# Side-chain changes in a minibinder against a Fibrobacter protein

The target is a type I restriction enzyme R protein N-terminal domain-containing protein from Fibrobacter.

Target sequence: MTHETLYDPIRKKDVPATPEEHVRQATIRFLLDVVKVPAHLITVEFGLCAIEPATDDRVDIIVNNFREGSPLDKPWLLVECKAPGEYTWDSLQVQLNRYLKVLTPKYVMLALGDATAYFEYDAATRRFSKIVGLPIF

Starting binder: MKEITDKEFQKLFLSADPNNSNAFFVPQDPDDEDQYYPMGELNDVPDDPDKIGYLVMVRKADKDDDGNPTYTFYGYLITEKKQ

Predicted complex (target, then binder):
Amino acid sequence: MTHETLYDPIRKKDVPATPEEHVRQATIRFLLDVVKVPAHLITVEFGLCAIEPATDDRVDIIVNNFREGSPLDKPWLLVECKAPGEYTWDSLQVQLNRYLKVLTPKYVMLALGDATAYFEYDAATRRFSKIVGLPIF
Amino acid sequence: MKEITDKEFQKLFLSADPNNSNAFFVPQDPDDEDQYYPMGELNDVPDDPDKIGYLVMVRKADKDDDGNPTYTFYGYLITEKKQ
């Protein structure tokens, strides 16, 4: 038994317990227990090469939009996880814009460890507007 | 309005109450010529087309000592491709 790992119930394996991994695992539990997302709709470390073959980018967490048989590029939720002090505002913007060039999620969640922000896509204005929280799935 | 640090911007943007403000961001694509920003909130857009930022308009509705509504605006950087 090592105290340097966390169990990931989505990937079904032990992963290194980095500061960012703690944020990611807490977010997974939030999605399962509070938002009530079915586990099989959650993908961790989603490779964007499934849509854009030229990129090595991976998204921390994707929730698929199963209810509509949605296209792969239109998930229900995109989550970016960061540990406090391990990112800059500029680096976060760069990462998000890379993902959002390829994906058009209905919701975006920023899980930053010491803060959480939620956004909803508005197709009429092509912007992500801040909201108070996610609806129940 | 005063230009603020990234940390100050981040704190204001993350704490903005959606019930009292229009906090949002616009995905940036260097090749997308249809990018949008709210009129009147974009007075000091940076002249660096490779920079990507969030549009933040934070409005607080408050009251003075006489009960009259007051509003506070914060101006923040918006990065968009120039025509």

Every structure and every effect on binding described here is computed rather than measured.

## 1. Position 73

If the binder's phenylalanine 73 is changed to tyrosine, binding is predicted to suffer. Phe73, in strand 4, has no steady target contact, and the candidate cannot be placed reliably, so contacts do not explain the cost of the hydroxyl. The starting binder remains the template for further changes.

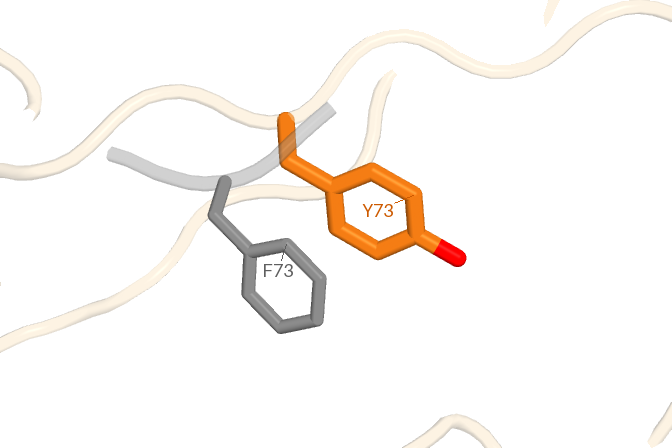
Phenylalanine 73 to tyrosine on the earlier pose, with the old side chain gray and the new orange; target residues, blue elsewhere, are too distant to appear. In every panel, a dashed line is a polar contact in that particular model; only those that persist from model to model count as bonds in the text.

## 2. Positions 28 and 73

The binder takes two changes, glutamine 28 to proline and phenylalanine 73 to tyrosine, and predicted binding improves. Loop residue 28 still rests against the target's Asn97 but loses its backbone hydrogen bond there. Tyr73 now hydrogen-bonds to that asparagine and contacts target Val94, while binder Asp6 engages target Trp89.

Only the proline separates this from candidate 1, so the tyrosine's value seems to depend on its surroundings. Both changes enter the template.

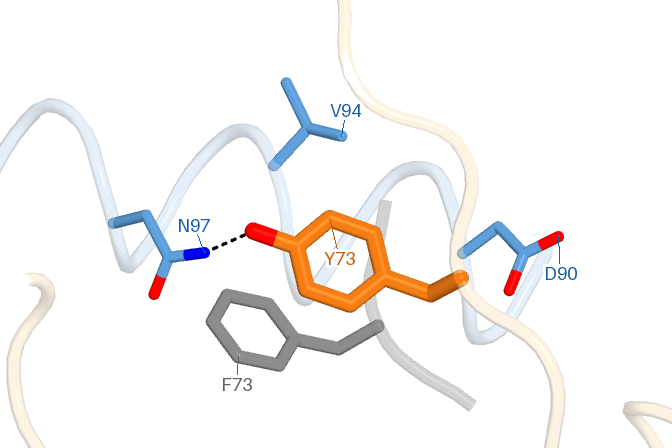
Phenylalanine 73 to tyrosine on the new pose, with target Asp90, Val94 and Asn97.

## 3. Positions 6, 24, 28 and 57

Looking at aspartate 6 to glycine, phenylalanine 24 to tyrosine, proline 28 to isoleucine and methionine 57 to arginine, the computed verdict is strongly unfavorable. In the template, Asp6 hydrogen-bonds to the target backbone at Trp89 and Asp90. Phe24 meets target Arg127, Pro28 meets target Asn97, and Met57 grazes target Trp89. No dependable complex emerges, and no one change can be blamed.

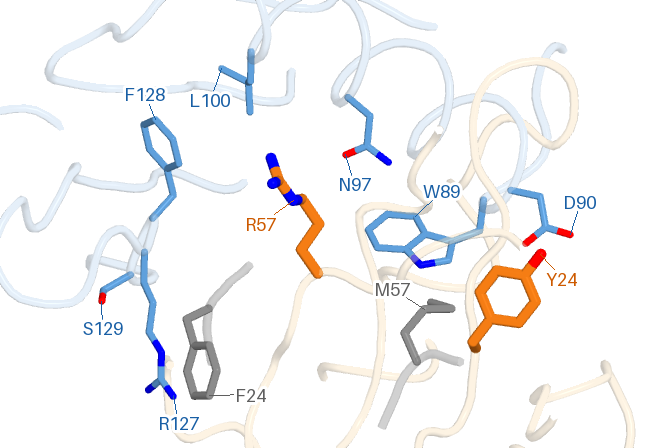
Phenylalanine 24 to tyrosine and methionine 57 to arginine on the earlier pose, with target residues including Trp89 and Arg127.

## 4. Positions 10 and 16

If we change glutamine 10 to methionine and alanine 16 to tyrosine, binding is expected to fall sharply. Gln10, in helix 1, lies against target Tyr87 and Trp89, making a hydrogen bond to Tyr87 that methionine would hardly replace. Ala16 has a backbone hydrogen bond to target Lys130, and a large ring might crowd this loop. With the new pose uncertain, either could matter.

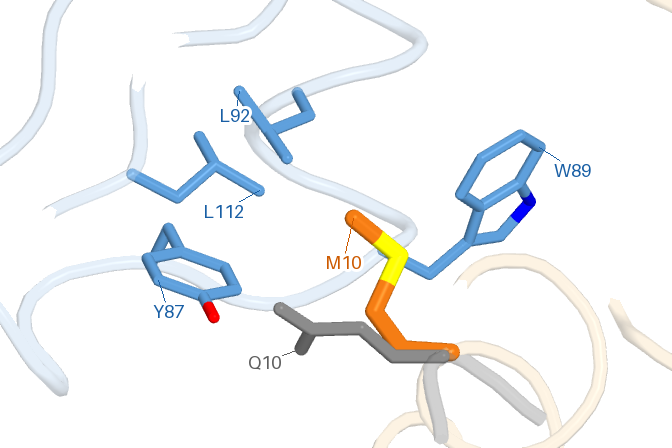
Glutamine 10 to methionine, with target Tyr87, Trp89, Leu92 and Leu112.

## 5. Positions 24 and 26

The changes are phenylalanine 24 to isoleucine and valine 26 to histidine, and a large predicted impairment follows. Residue 24 leaves target Arg127, while His26 settles against this arginine, which valine only brushed. The binder shifts, its Ala23 pairing with the backbone of target Phe128 instead of Lys130. That slip in strand register plausibly accounts for the loss.

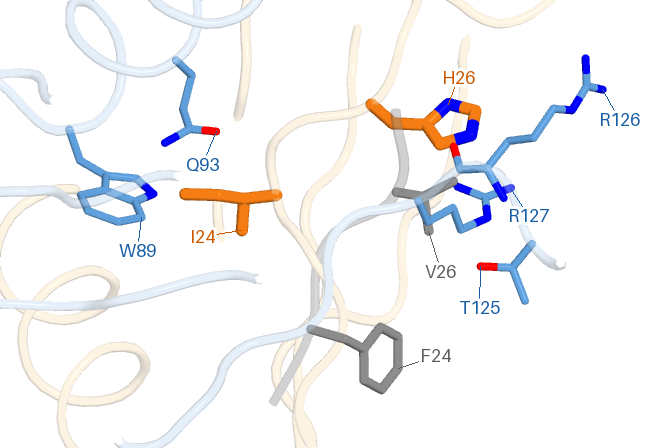
Phenylalanine 24 to isoleucine and valine 26 to histidine on the new pose, with target residues including Gln93, Arg126 and Arg127.

## 6. Positions 27 and 33

For proline 27 to valine with glutamate 33 to aspartate, the modelled verdict is very poor. Of these loop residues, Pro27 sits against target Phe128, whereas Glu33 has no lasting contact. That makes position 27 the likelier cause, but the changes are not separated and there is no trustworthy pose to inspect.

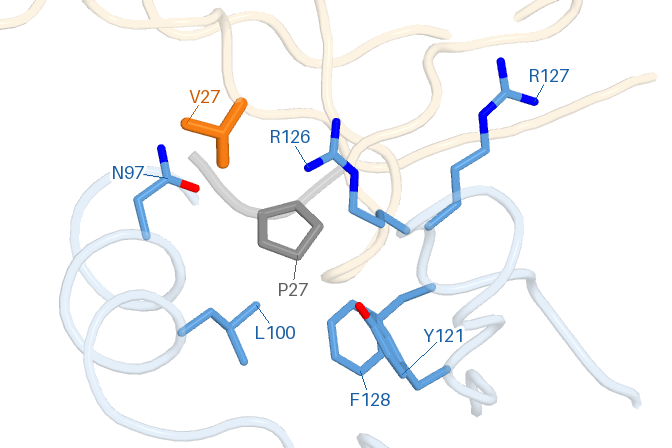
Proline 27 to valine on the earlier pose, with target residues including Leu100 and Phe128.

## 7. Position 25

If phenylalanine 25 is changed to isoleucine, binding is predicted to improve. This strand 1 residue keeps its backbone pairing with target Phe128 and its packing against target Phe119 and Phe128, but no longer reaches Leu100 or Val108. The lost contacts do not explain a gain, though a beta-branched side chain may suit the strand. Ile25 joins the template.

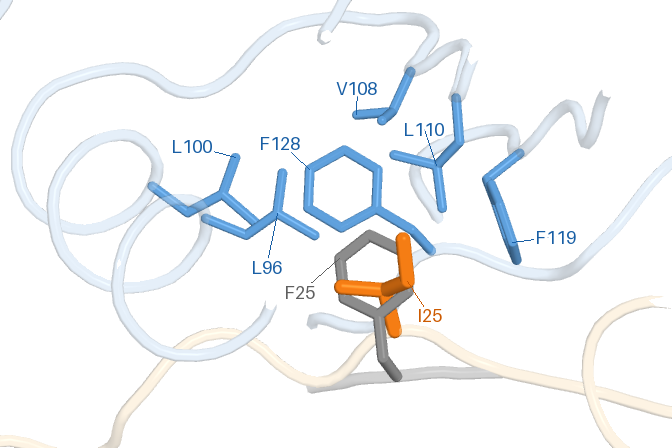
Phenylalanine 25 to isoleucine, with target residues including Leu100, Val108, Phe119 and Phe128.

## 8. Position 18

The binder is changed from proline 18 to serine, and computed binding drops steeply. The proline ring lies along target Lys130, Ile131 and Val132. Serine offers less nonpolar surface and a looser loop, which may be why no convincing complex forms in the model.

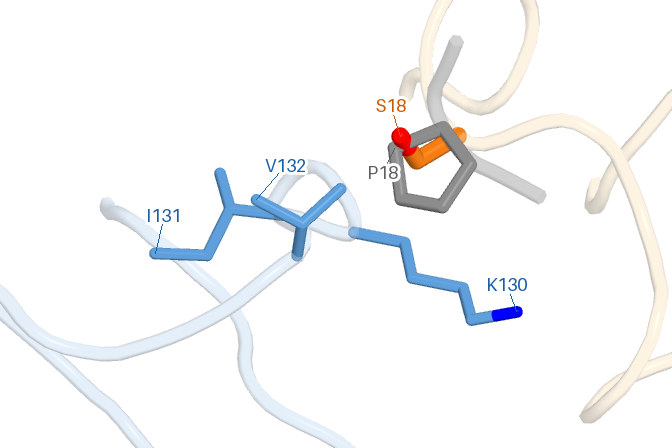
Proline 18 to serine, with target Lys130, Ile131 and Val132.

## 9. Position 18

Looking at proline 18 to valine, the predicted verdict is also strongly unfavorable. Valine could offer nonpolar surface to the same target stretch, yet its pose is unresolved too. The site probably depends on proline's shape or backbone restraint, and the template keeps it.

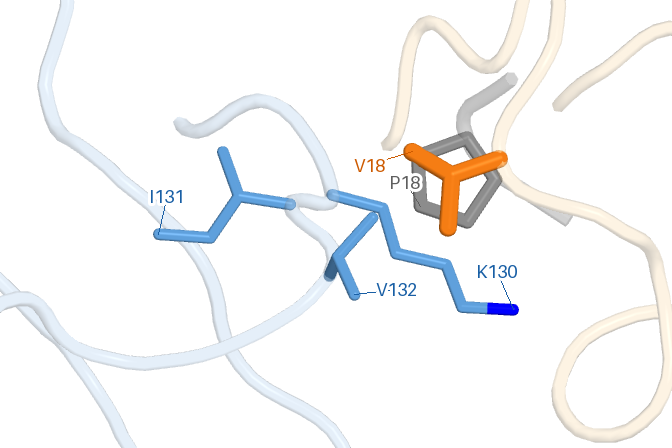
Proline 18 to valine, with target Lys130, Ile131 and Val132.

## 10. Position 14

If we change leucine 14 to glutamate, binding is expected to be badly compromised. Leu14, in helix 1, touches target Leu112 and makes a backbone hydrogen bond to target Lys130. The candidate has no reliable placement, presumably because burying a carboxylate against a nonpolar patch is costly.

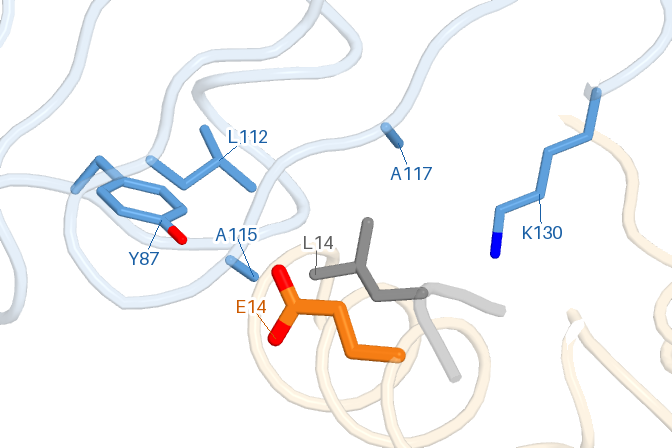
Leucine 14 to glutamate on the earlier pose, with target residues including Leu112 and Lys130.

## 11. Position 28

The change is proline 28 to glutamine, and predicted binding is enhanced. Proline leaned on target Asn97, Leu100 and Lys101. Glutamine keeps only Asn97 but hydrogen-bonds to it through both backbone and side chain, which may outweigh the lost packing.

This becomes the template. It differs from candidate 1 only by Ile25, so the preference at position 28 appears to depend on context.

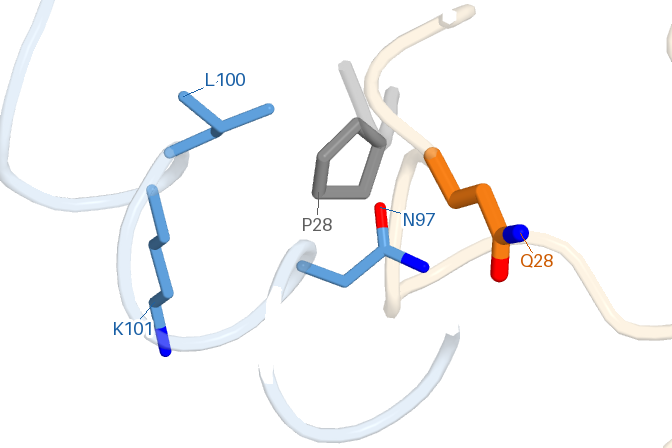
Proline 28 to glutamine, with target Asn97, Leu100 and Lys101.

## 12. Positions 25, 27, 30 and 75

Taking isoleucine 25 to phenylalanine, proline 27 to isoleucine, proline 30 to aspartate and glycine 75 to tyrosine together, the computed verdict is favorable. Phe25 extends to target Leu96 and Leu100. Ile27 keeps target Phe128 and trades Arg127 for Leu100 and Lys101.

The other two positions previously had no steady contact. Asp30 now forms a salt bridge with target Lys101, and Tyr75, in strand 4, lies against target Trp89 and Asp90, hydrogen-bonding to the latter. Broader nonpolar coverage with matched polar partners plausibly helps, though no single change can take the credit. All four are carried forward.

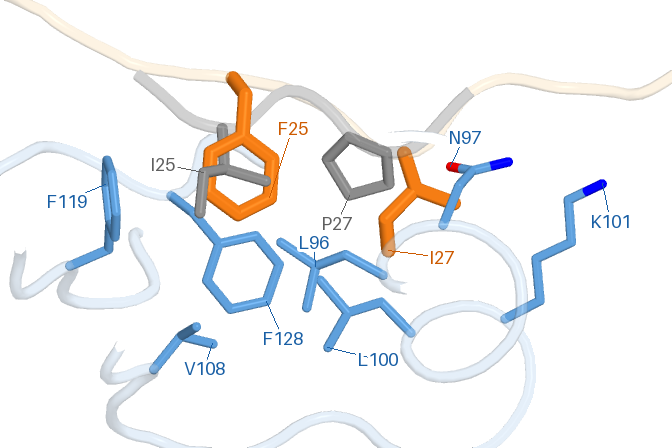
Isoleucine 25 to phenylalanine and proline 27 to isoleucine, with target residues including Leu96, Leu100, Lys101 and Phe128.

## 13. Positions 9, 15, 25 and 30

If we change phenylalanine 9 to lysine, serine 15 to aspartate, phenylalanine 25 to asparagine and aspartate 30 to lysine, predicted binding is far weaker. No credible pose results. Ser15 only skims target Lys130, but the others are all suspects: they remove a ring from target Trp89, put an amide into the leucine and phenylalanine patch, and set a positive charge opposite target Lys101.

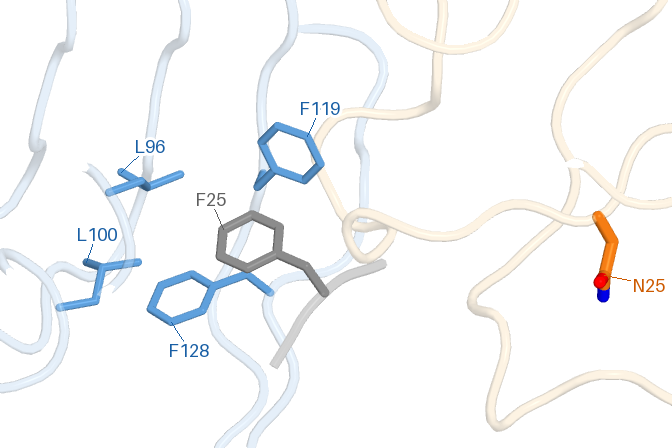
Phenylalanine 25 to asparagine on the earlier pose, with target Leu96, Leu100, Phe119 and Phe128.

## 14. Positions 24 and 75

The binder takes phenylalanine 24 to leucine and tyrosine 75 to lysine, and a large modelled loss follows. Leu24 preserves the contacts with target Arg127 and Ser129. Lys75 forms a salt bridge with target Asp90 but abandons Trp89, and binder Tyr73 comes away from target Gln93 and Val94. The charge pair seems a poor substitute for aromatic packing, although the leucine may contribute.

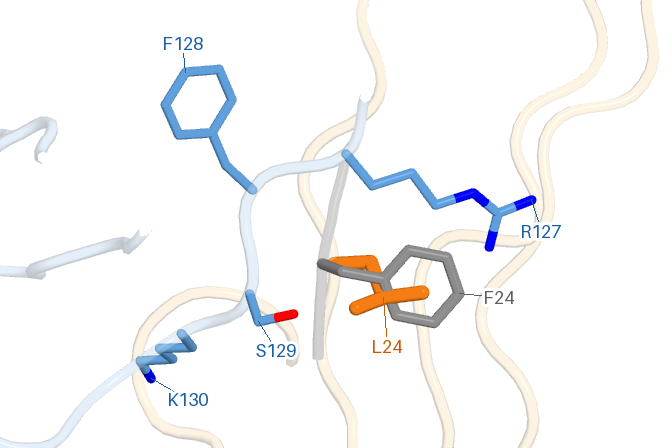
Phenylalanine 24 to leucine, with target Arg127 through Lys130.

## 15. Positions 24 and 28

Looking at phenylalanine 24 to glutamine and glutamine 28 to threonine, the predicted verdict is unfavorable. Gln24 holds target Arg127 but loses Ser129. Thr28 exchanges a hydrogen bond to target Gln93 for one to Asn97. Binder Gln10 and Leu14 also leave target Trp89, so the cost may be spread across the interface.

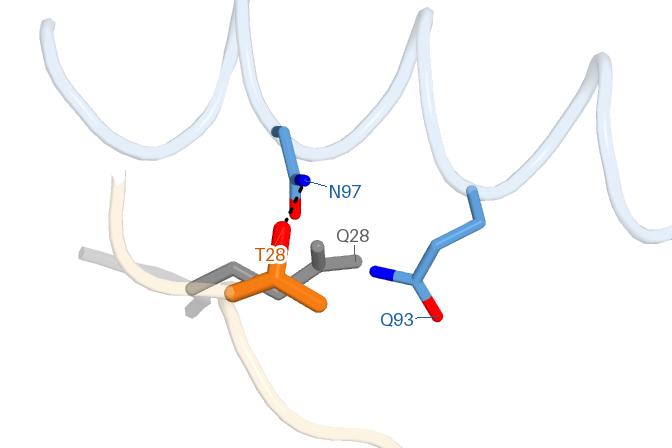
Glutamine 28 to threonine, with target Gln93 and Asn97.

## 16. Positions 16 and 75

If we change alanine 16 to tyrosine and tyrosine 75 to aspartate, binding is expected to weaken greatly. Asp75 would remove the ring from target Trp89 and face the like charge of target Asp90. Tyr16 might disturb the backbone bond to target Lys130, as suspected in candidate 4. The pose is too uncertain to check either idea.

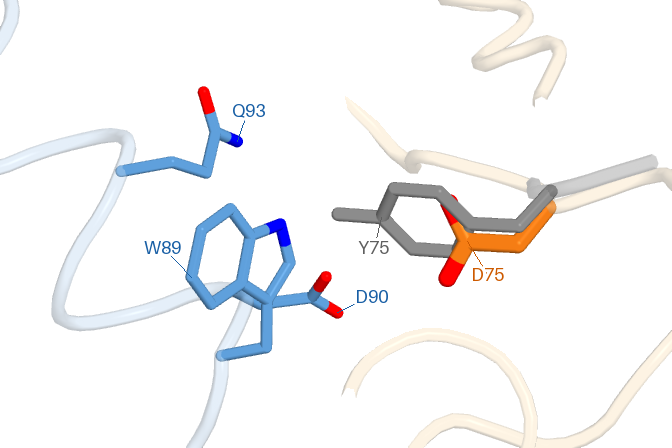
Tyrosine 75 to aspartate on the earlier pose, with target Trp89, Asp90 and Gln93.

## 17. Position 22

The binder is changed from asparagine 22 to histidine, with essentially no net effect on predicted binding. Asn22, in strand 1, has no steady partner, and histidine only brushes target Arg127 and Ser129, while binder Phe24 loses that serine. The position looks peripheral, and the template stands.

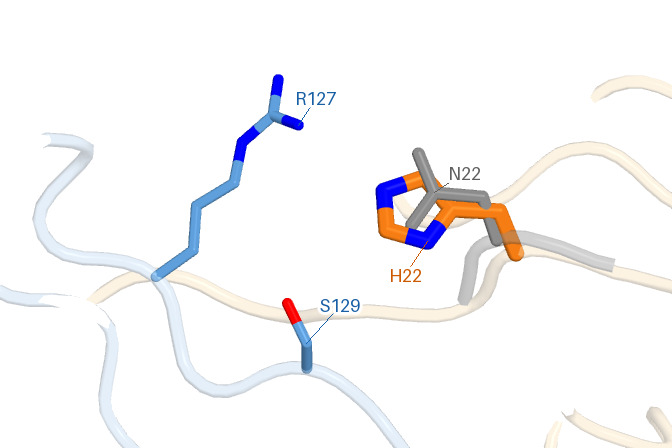
Asparagine 22 to histidine, with target Arg127 and Ser129.

## 18. Position 26

For valine 26 to glycine, the computed verdict is about neutral. Packing against target Arg127 dwindles to a light touch. Among other adjustments, binder Ile27 leaves target Phe128 and binder Met57 gains target Gln93. The valine side chain seems dispensable, though the template retains it.

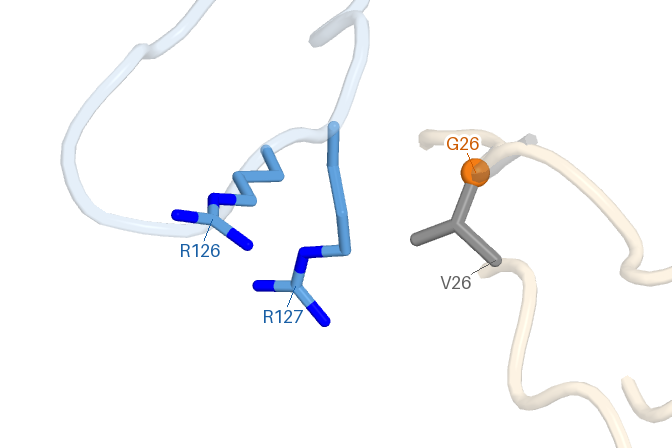
Valine 26 to glycine, with target Arg126 and Arg127.

## 19. Position 6

If aspartate 6 is changed to histidine, binding is predicted to deteriorate severely. Asp6, in helix 1, sits near target Asp90, so removing its charge looks attractive, yet the candidate finds no reliable pose. The template's contacts do not explain this. Hydrogen bonds from Asp6 to the target backbone in related candidates hint at a role histidine may not fill.

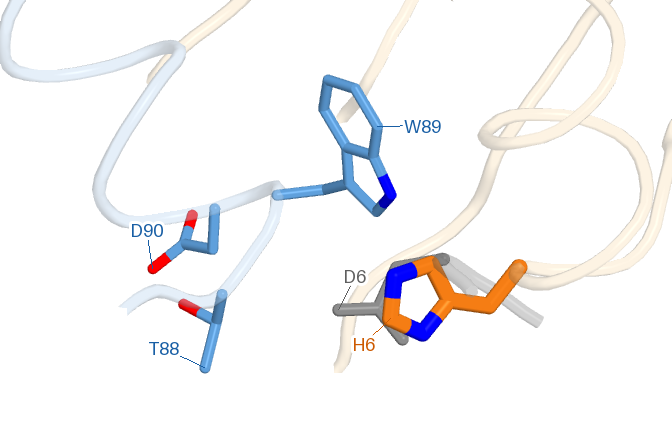
Aspartate 6 to histidine, with target Thr88, Trp89 and Asp90.

## What this target wants from a binder

Candidate 12 is the best overall, with far better predicted binding than the start and a confidently modelled interface. It differs from the start by Ile27, Asp30, Tyr73 and Tyr75.

Final binder: MKEITDKEFQKLFLSADPNNSNAFFVIQDDDDEDQYYPMGELNDVPDDPDKIGYLVMVRKADKDDDGNPTYTYYYYLITEKKQ

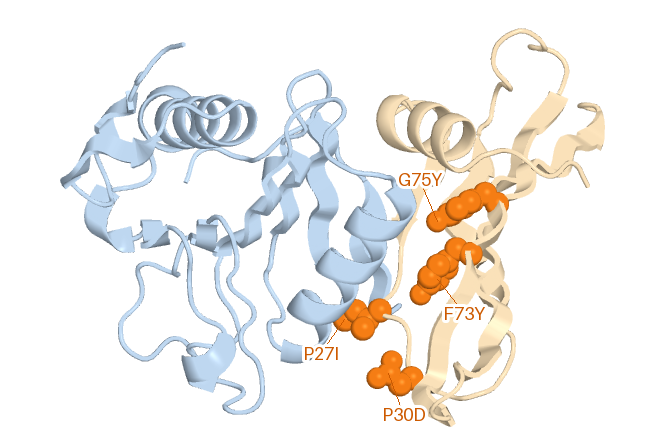
The final complex, with the target pale blue, the binder pale orange and side chains that differ from the start as orange spheres.

The predictions favor a binder strand held in register, with Ala23 and Phe25 paired to the backbone of target Lys130 and Phe128. Phenylalanine is the best-supported choice at binder position 24, although it is never replaced alone. Position 25 wants a hydrophobe against target Phe119 and Phe128, either isoleucine or phenylalanine according to context. Binder Pro18 should stay against target Lys130 to Val132.

Around target Trp89, the favored arrangement is nonpolar packing from binder Phe9, Phe13, Leu14 and Tyr75, with Gln10 hydrogen-bonding to target Tyr87. Along the target helix, binder Tyr73 covers Val94, Gln28 bonds to Gln93 and Asn97, Ile27 covers Leu100, and Asp30 pairs with Lys101. These choices are best treated as a set.

Binder positions 22 and 26 tolerate the single changes tried. The predictions argue against glutamate at 14, serine or valine at 18, and histidine at 6. Less directly, because they come with other changes, tyrosine at 16, a polar residue at 25 and charges at 9 or 75 are also best avoided.